# Asp95 and its neighbours: building a nanobody against a CI repressor-like protein

Asp95 is the last residue of the target chain shown here, a negatively charged side chain at the end of a loop. The starting nanobody holds it through CDR2, where Gln53, Ser54 and Ser55 all hydrogen-bond to it through their backbones, and both serines add side-chain bonds.

The target is the bacteriophage CI repressor-like protein from *Chryseobacterium defluvii*; the sequence may be one domain of it. Phage CI repressors are best known as DNA-binding proteins that keep viral genes switched off.

Target sequence: MKTKTKYEENIERISNDFPIVRRFFTAVYHVIATENLRGFHTFCVINNLNTSNMARLTKEPHRQFPLNLLTLMVEKYNFSAHWLVTGKGPLKNND

The site has a helical part, including Glu8, Arg22, Thr26, His30 and Trp83, and a loop running from Gly87 to Asp95. The binder is a nanobody, a single antibody domain whose loops CDR1, CDR2 and CDR3 do much of the gripping. Its residues are numbered sequentially along the chain, not by an antibody scheme.

Starting binder: EVQLVESGGGLVQAGGSLRLSCVASGITISGNSLAWYRQPPGNERDWVATIGQSSTEYADSVKGRFTVSRDNAKNTLYLQMNSLEPEDTATYYCWDFQEIIWGQGTLVTVSS

Modelled complex:
Amino acid sequence: MKTKTKYEENIERISNDFPIVRRFFTAVYHVIATENLRGFHTFCVINNLNTSNMARLTKEPHRQFPLNLLTLMVEKYNFSAHWLVTGKGPLKNND
Amino acid sequence: EVQLVESGGGLVQAGGSLRLSCVASGITISGNSLAWYRQPPGNERDWVATIGQSSTEYADSVKGRFTVSRDNAKNTLYLQMNSLEPEDTATYYCWDFQEIIWGQGTLVTVSS
């Protein structure tokens, strides 16, 4: 029996009208996988983020998306700002 | 319409090899980052490998055994799987970071 993961469900709930938010969470889930973190809560704790507030962004993407979250992914995790903003090009800066 | 179609799955004996393909249509994959994931029976999808323009990354469980590659002229992503083990049994999906989409998957079964 195959079930969708919580991460797949969360990305699917974010409307295509909010592509930067979708890419932000795609990047977060990529970090969780590649750095072997236990889950979303762990990601939030190590980055001094409130887990409930972060989870709400998947449900209400039209509200209050803190732009410094993009800075976090670029500066700490080396994601391409170009990819985060446009979806095009390499995922990471050193690629 | 953007689509990713995986193929090449099947039944293979432990120690064997298999090459998976993922053909993209509706987009040109050159310049994009792409990934392989897998979903073992009854479990969540696990990341397997990511390929950028000049870089690759692998999950620890597949390093040294799996190689991700692409042929931009054929708009196709590949996963070469060697030294297969029963724990590699899963449905394998390709993923595109530009369109944020999955393929439909191809089943790999590794018998002991």

At the start, CDR3 residues Trp95, Phe97 and Ile100 cover Thr26, with Phe97 also reaching His30, Trp83 and Leu91. CDR1 residue Ser33 meets Leu91. Framework residue Arg45 forms a salt bridge with Glu8, and Trp47 rests on Ala33 and Thr34.

All structures and outcomes here are computed, not measured, so experiments could tell a different story. Each candidate is compared with the baseline, the best design so far, and replaces it only if the prediction favors the change.

## Ser55→Arg

This CDR2 mutation comes out ahead in the prediction, and Arg55 joins the baseline. Ser55 bonds to the target's Asp95 through both backbone and side chain. Arg55 keeps the backbone bond and trades the side-chain bond for packing against the same residue. A likely reason is charge: a positive side chain suits a negative neighbour better than a neutral one.

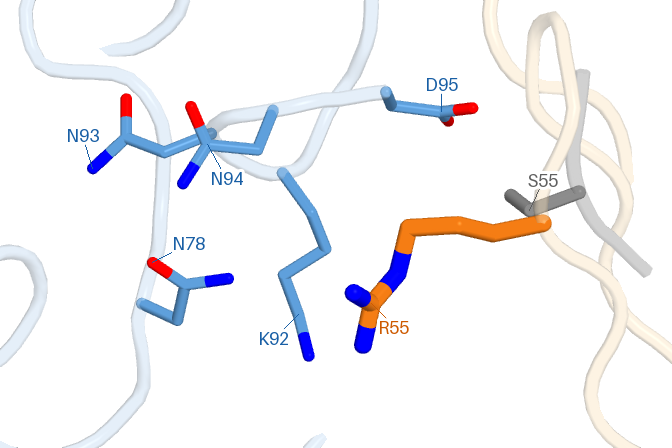
Close-up of Ser55→Arg, with the old side chain in gray, the new one in orange and target residues Asn78, Lys92, Asn93, Asn94 and Asp95 in blue. In every panel, a dashed line is a polar contact in that particular model; the discussion ignores those that don't recur across predictions.

## Ser54→Arg/Arg55→His

Moving the arginine one position along and putting histidine behind it is expected to hurt binding badly; the baseline stands. Arg54 does engage the target, bonding to the backbone of Asn94 and Asp95 and packing on Asp95. His55 keeps only its backbone bond to Asp95. Elsewhere, Thr50 loses its bond to His30 and Glu44 its contact with Thr5. Perhaps the new contacts don't repay those losses, but the pair can't be separated.

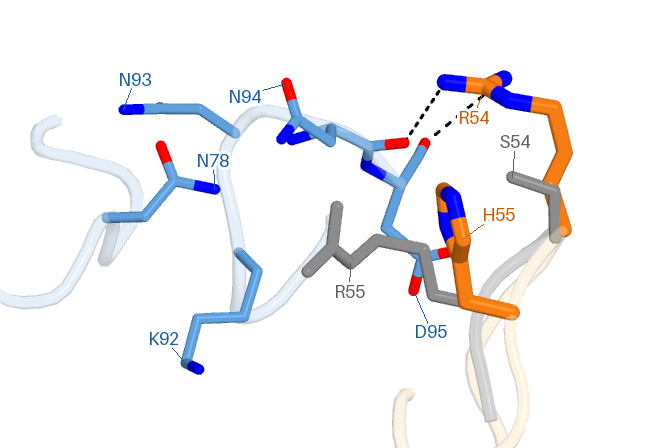
Close-up of Arg55→His and Ser54→Arg, with target residues Asn78, Lys92, Asn93, Asn94 and Asp95.

## Asn32→His

With this CDR1 mutation, the modelled interaction gets much weaker, so Asn32 stays. Asn32 only grazes the target's Gly89, and His32 makes no lasting contact at all. The visible changes are in CDR3: Gln98 gains contact with Trp83 and a side-chain bond to the backbone of Gly89, while Phe97 loses its backbone bond to Trp83. That loss may matter, though the contacts don't settle it.

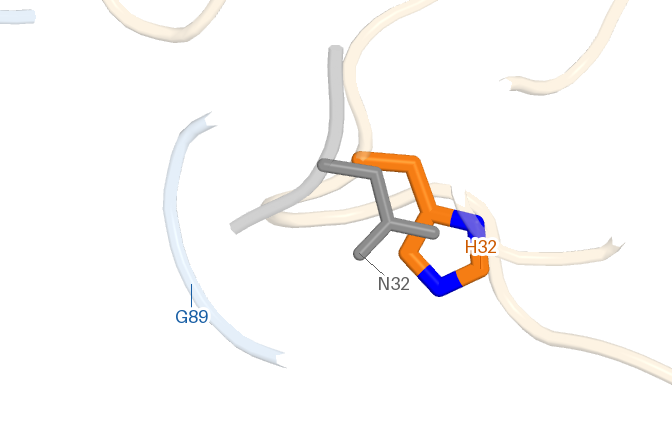
Close-up of Asn32→His, with target residue Gly89.

## Phe97→Pro/Gln98→Asn

This CDR3 double mutation is predicted to boost binding, and both changes enter the baseline. Phe97 covers Thr26, His30, Trp83 and Leu91; Pro97 keeps only Leu91. Gln98 merely brushes the target, whereas Asn98 bonds through its side chain to the backbone of Gly87 and Gly89. Tyr37 now bonds to and packs on His30, and Ser33 reaches Pro90, while Gln39, Glu44 and Arg45 lose some contacts near the start of the target chain. The new polar contacts plausibly outweigh the lost aromatic surface, but neither mutation can claim the gain alone.

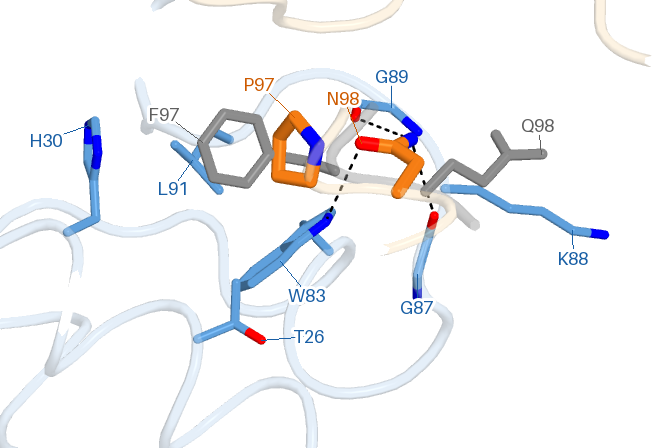
Close-up of Phe97→Pro and Gln98→Asn, with target residues Thr26, His30, Trp83, Gly87, Lys88, Gly89 and Leu91.

## Thr50→Ile

This CDR2 mutation is predicted to diminish binding severely, and Thr50 is kept. In the current baseline Thr50 lies lightly against His30; Ile50 does much the same and also skims Leu91. Around it, Tyr37 loses its packing on His30, and Arg45 loses its contacts with Thr3 and Thr5. One inference is that a greasy side chain suits this spot beside polar His30 less well than threonine does.

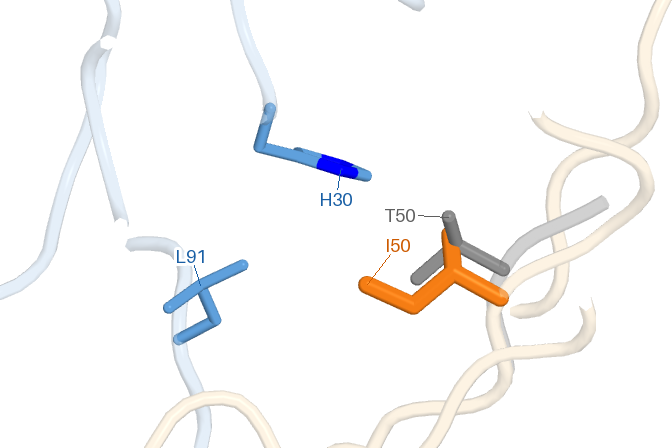
Close-up of Thr50→Ile, with target residues His30 and Leu91.

## Asn32→His/Gly52→Tyr

Pairing a CDR1 change with a large aromatic in CDR2 comes out behind in the prediction, and neither is carried forward. Tyr52 looks busy: it bonds to His30 and packs on Leu91 and Lys92, where Gly52 only grazed Asp95. But Tyr37 loses its own bond and packing at His30, and Ser33 loses Pro90. The bulky newcomer may be displacing contacts that already worked. His32 again finds no stable partner.

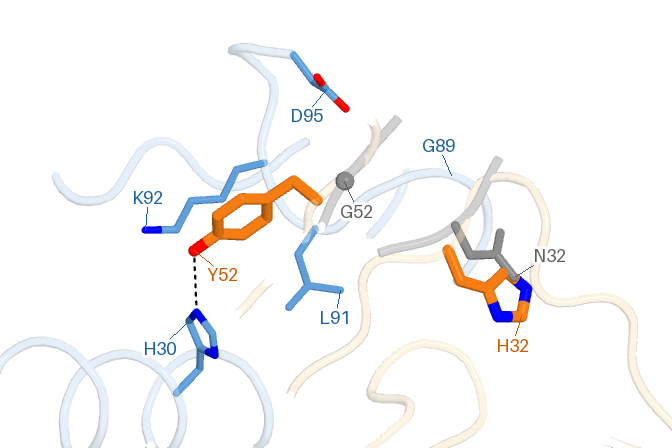
Close-up of Gly52→Tyr and Asn32→His, with target residues His30, Gly89, Leu91, Lys92 and Asp95.

## Gly31→Ser

Small as it is, this CDR1 mutation is expected to hurt binding a great deal, and Gly31 remains. Glycine and serine alike only skim Gly89 and Pro90. The differences lie nearby: Ser33 loses Pro90, Tyr37 its packing on His30, and Arg45 its bond to the backbone of Thr3. Even a small added side chain may disturb how the loop sits.

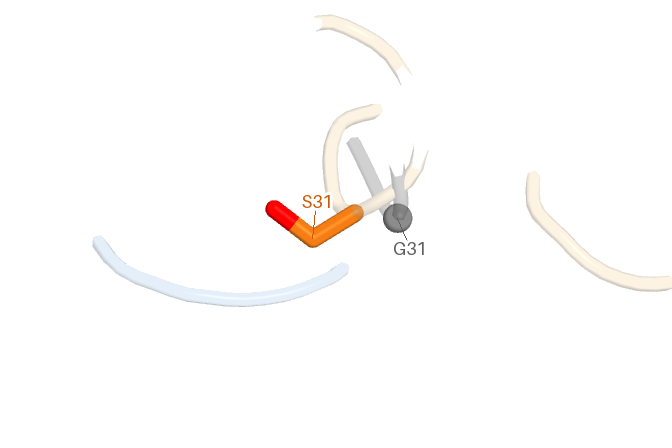
Close-up of Gly31→Ser; no target residue is close enough to be drawn.

## Trp95→Ser/Asn98→Arg

The modelled interaction gets far weaker with this CDR3 pair, and the baseline is unchanged. Trp95 packs on Thr26 and His30, and Asn98 bonds to the backbone of Gly87 and Gly89. The model finds no placement of the variant it can trust, so there are no new contacts to read. Serine is too small to replace tryptophan's aromatic surface, which may contribute, but the two effects are entangled.

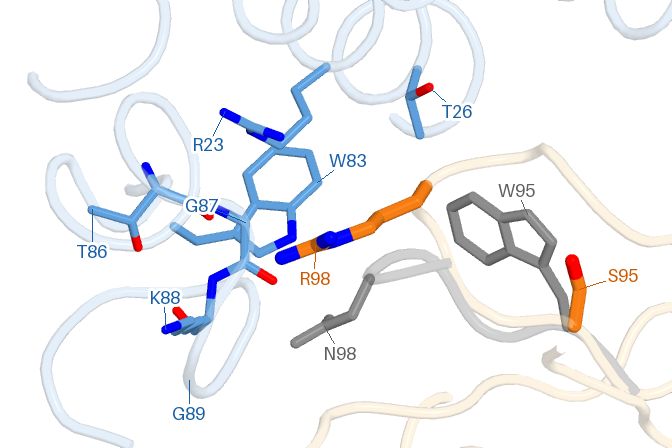
Close-up of Asn98→Arg and Trp95→Ser, the variant laid onto the earlier design's pose, with target residues Arg23, Thr26, Trp83, Thr86, Gly87, Lys88 and Gly89.

## Gly31→Leu/Arg55→Gln

This candidate, altered in CDR1 and CDR2, falls far behind the baseline in the prediction and is dropped. Leu31 puts a bulky side chain where glycine has none, and Gln55 removes the positive charge beside Asp95. Either could plausibly do harm, but the variant's predicted position is too uncertain to show which.

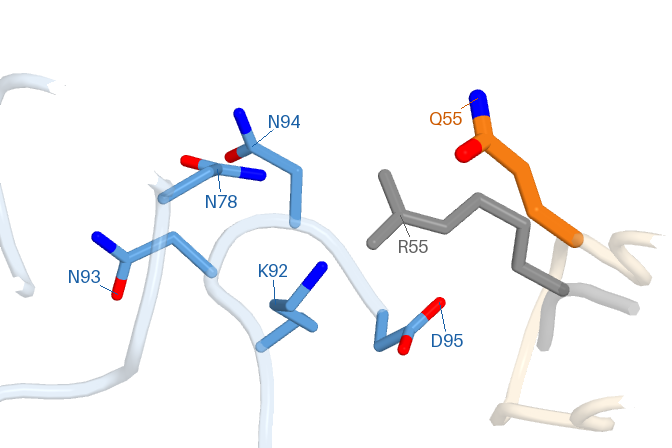
Close-up of Arg55→Gln, with target residues Asn78, Lys92, Asn93, Asn94 and Asp95.

## Ile100→Ser

Here, in CDR3, the mutation is predicted to diminish binding, and Ile100 stays. Ile100 packs on Arg22 of the target; Ser100 has no lasting contact, and Asn98 loses its bond to the backbone of Gly87. Serine is probably too small and too polar to replace isoleucine's greasy surface.

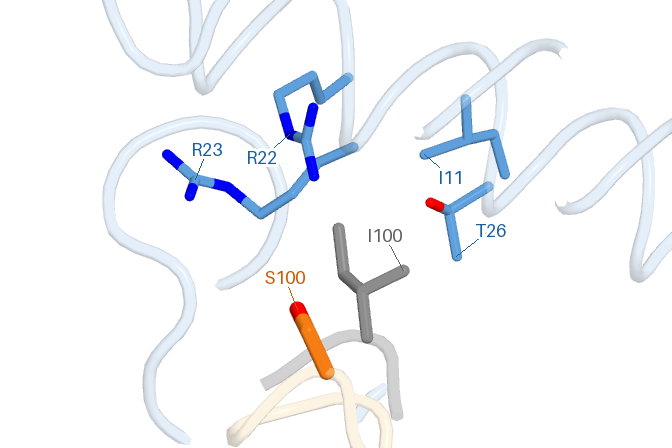
Close-up of Ile100→Ser, with target residues Ile11, Arg22, Arg23 and Thr26.

## Ser54→Lys

This CDR2 mutation leaves predicted binding about where it was, and the baseline keeps Ser54. Lys54 retains the backbone bond to Asp95 but exchanges serine's side-chain bond for packing on the same residue. Gln53 also picks up contact with Pro90. The attraction between lysine and aspartate may roughly compensate for the lost bond.

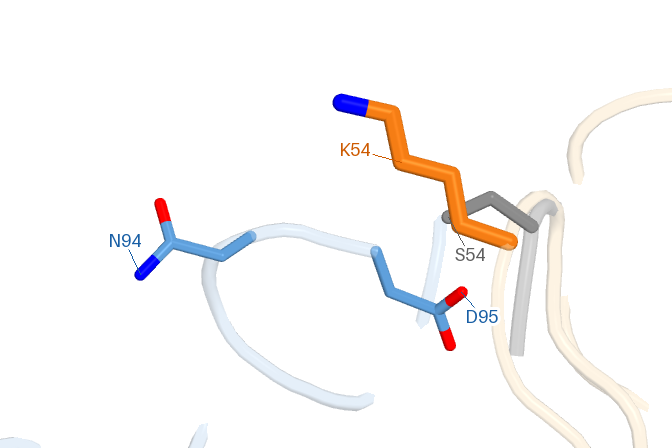
Close-up of Ser54→Lys, with target residues Asn94 and Asp95.

## Asn32→His/Ser33→Leu

Together, these neighbouring CDR1 mutations are expected to hurt binding heavily, and neither is adopted. Ser33 bonds through its side chain to the backbone of Leu91 and packs on Pro90 and Leu91. Leucine's side chain can't make that hydrogen bond, a plausible cost. The variant has no dependable predicted pose to check this against.

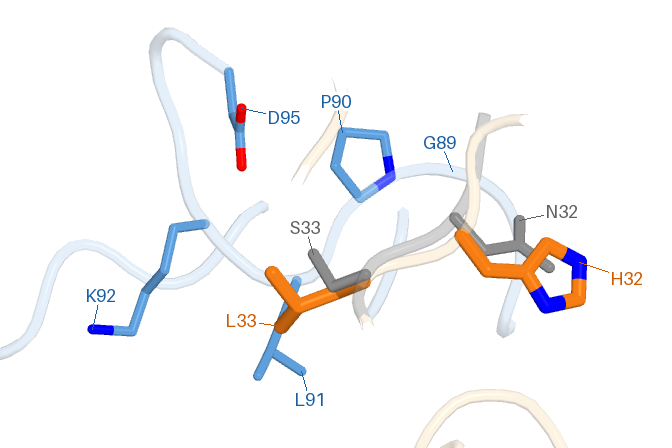
Close-up of Ser33→Leu and Asn32→His, the variant laid onto the earlier design's pose, with target residues Gly89, Pro90, Leu91, Lys92 and Asp95.

## Ser33→Val/Trp95→Met

Changing CDR1 and CDR3 at once leaves the modelled interaction much weaker, so the baseline holds. Val33 can't supply serine's side-chain bond to Leu91, and Met95 is greasy but lacks the aromatic ring that tryptophan lays on Thr26 and His30. Both losses are plausible causes. With the pose unresolved, they can't be weighed separately.

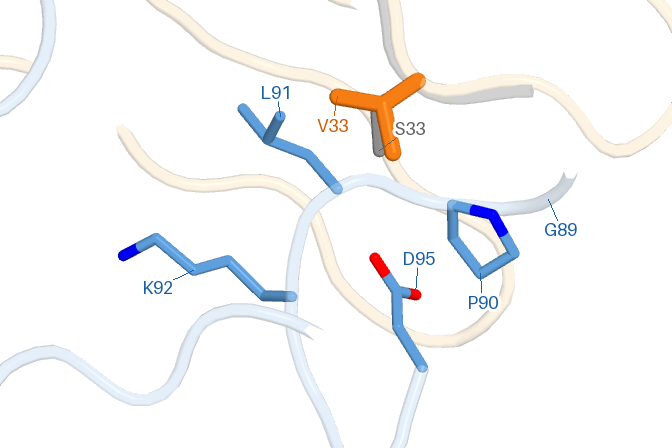
Close-up of Ser33→Val, the variant laid onto the earlier design's pose, with target residues Gly89, Pro90, Leu91, Lys92 and Asp95.

## Gly31→Arg

This CDR1 mutation is predicted to diminish binding sharply, and Gly31 is retained. It places a long, charged side chain where glycine only skims Gly89 and Pro90. Size is the likeliest objection, but the model gives no firm position from which to confirm it.

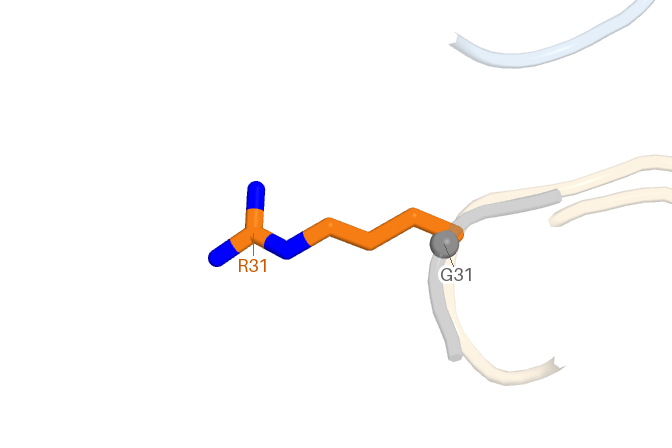
Close-up of Gly31→Arg; no target residue is close enough to be drawn.

## Asn98→Met

Replacing this CDR3 asparagine puts the candidate far behind in the prediction, and Asn98 stays. Its side chain bonds to the backbone of Gly87 and Gly89. Methionine is of similar length but greasy and poorly suited to replacing those bonds, which probably explains much of the loss. The variant's own contacts can't be read reliably.

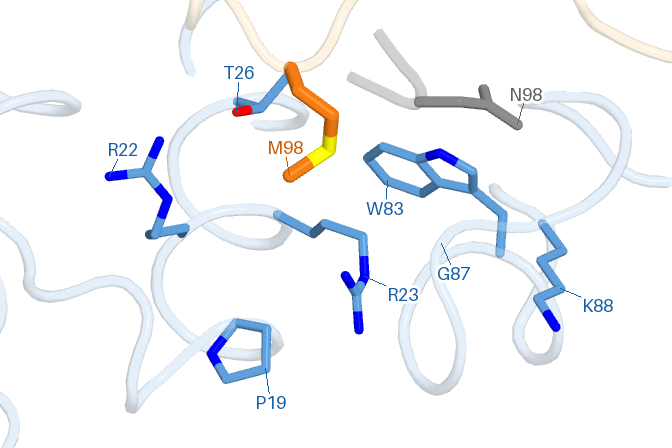
Close-up of Asn98→Met, the variant laid onto the earlier design's pose, with target residues Pro19, Arg22, Arg23, Thr26, Trp83, Gly87 and Lys88.

## Ser33→Asn

This single CDR1 mutation is expected to hurt binding greatly, and Ser33 is kept. On paper, Asn33 looks good: it keeps the bond to the backbone of Leu91, adds one to Gly89, and still packs on Pro90 and Leu91. Meanwhile Tyr37 shifts its packing from His30 to Tyr29, and Arg45 loses Thr3 and Thr5. The larger side chain may push the binder out of register, though the contacts alone don't explain so large a drop.

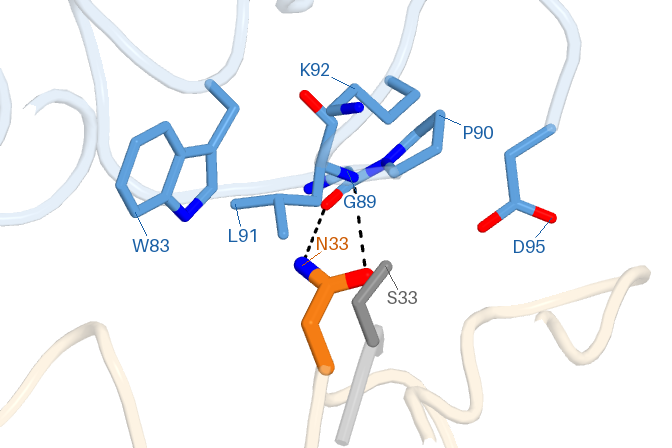
Close-up of Ser33→Asn, with target residues Trp83, Gly89, Pro90, Leu91, Lys92 and Asp95.

## Gly31→Thr

With threonine in this CDR1 position, the modelled interaction gets much weaker, and glycine remains. Thr31 skims Gly89 and Pro90 just as Gly31 does. Yet Tyr37 loses its packing on His30, Ser54 its side-chain bond to Asp95, and Asn98 its bond to Gly89, while Ile100 gains only Ile11. Again, added bulk in the loop is the simplest inference.

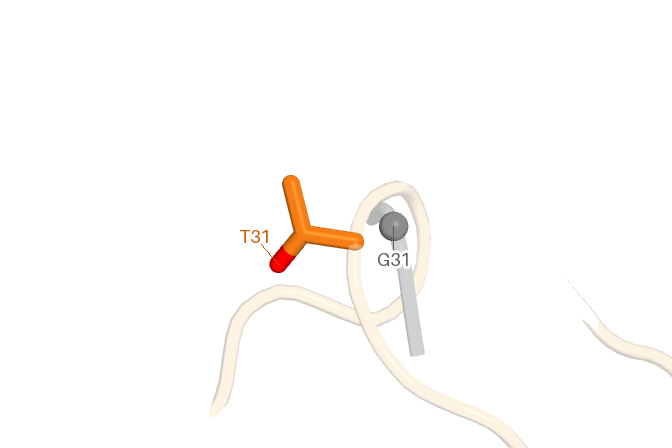
Close-up of Gly31→Thr; no target residue is close enough to be drawn.

## Ile100→Asp

This CDR3 mutation is predicted to diminish binding severely, so Ile100 stays. A negative charge near Arg22 might sound attractive, but it comes at the cost of isoleucine's greasy surface. That surface seems to matter more here, although the uncertain pose hides the details.

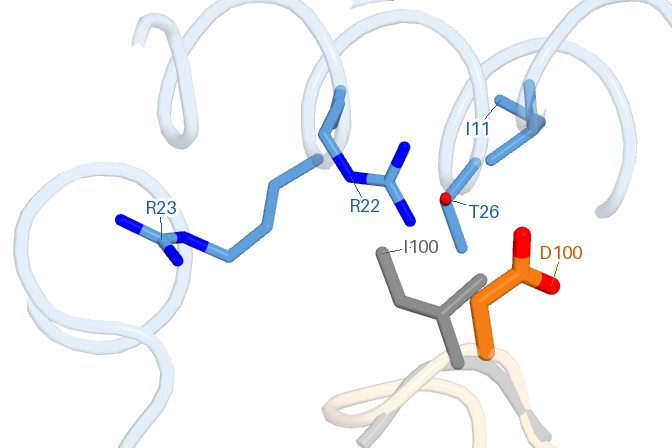
Close-up of Ile100→Asp, the variant laid onto the earlier design's pose, with target residues Ile11, Arg22, Arg23 and Thr26.

## Asn32→His, on the Pro97/Asn98 baseline

Alone on this baseline, the CDR1 mutation is expected to help, and His32 is carried forward. It still makes no lasting contact; the recorded gain is Arg55 packing on Asp95. The same change hurt when Phe97 and Gln98 were present, so its effect depends on its surroundings. The contacts don't show how it helps.

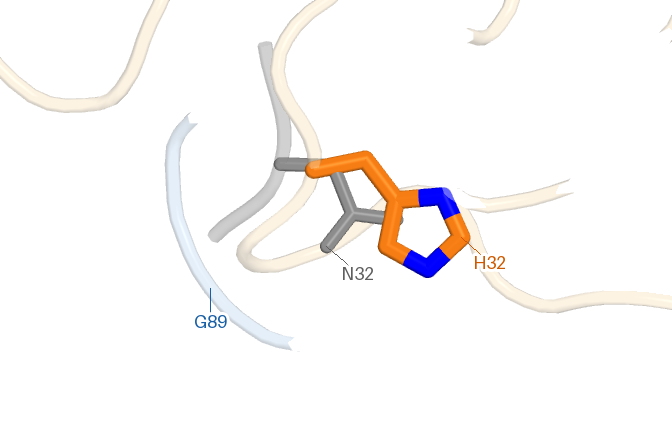
Close-up of Asn32→His, with target residue Gly89.

## The best design

The overall best carries Asn32→His, Ser55→Arg, Phe97→Pro and Gln98→Asn. It is predicted to bind far better than the start, with a confidently modelled interface.

Final binder: EVQLVESGGGLVQAGGSLRLSCVASGITISGHSLAWYRQPPGNERDWVATIGQSRTEYADSVKGRFTVSRDNAKNTLYLQMNSLEPEDTATYYCWDPNEIIWGQGTLVTVSS

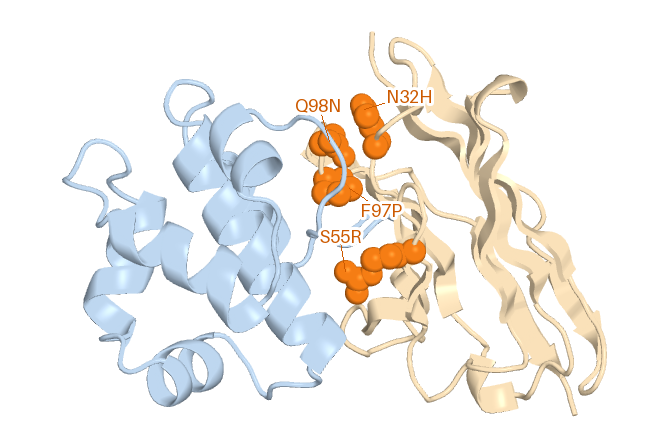
The whole final complex, with the target in pale blue, the binder in pale orange and the side chains that differ from the start shown as orange spheres.

## What this target wants from a binder

At Asp95, the predictions favor a positive side chain at position 55, where arginine beat serine. Histidine and glutamine there failed only alongside other mutations. Position 54 accepts serine or lysine about equally; arginine was tried only in a losing pair.

Along the Gly87 to Leu91 loop, they favor small, polar contacts. Asn98 reaches the backbone of Gly87 and Gly89, and methionine there is costly. Ser33 reaches the backbone of Leu91, and even asparagine is a poor substitute. Gly31 should stay bare: serine, threonine and arginine each fail alone.

Against the helices, Ile100 should stay greasy, since serine and aspartate both lose. Trp95 probably earns its place on Thr26 and His30, though it was never changed alone. Thr50 is favored over isoleucine.

Avoid filling gaps for the sake of contact. Tyr52 gained partners, yet its pair lost, while His32 alone on the same baseline helped, which points to tyrosine as the problem. And retest a mutation when its surroundings change: position 32 gave opposite predictions in different settings.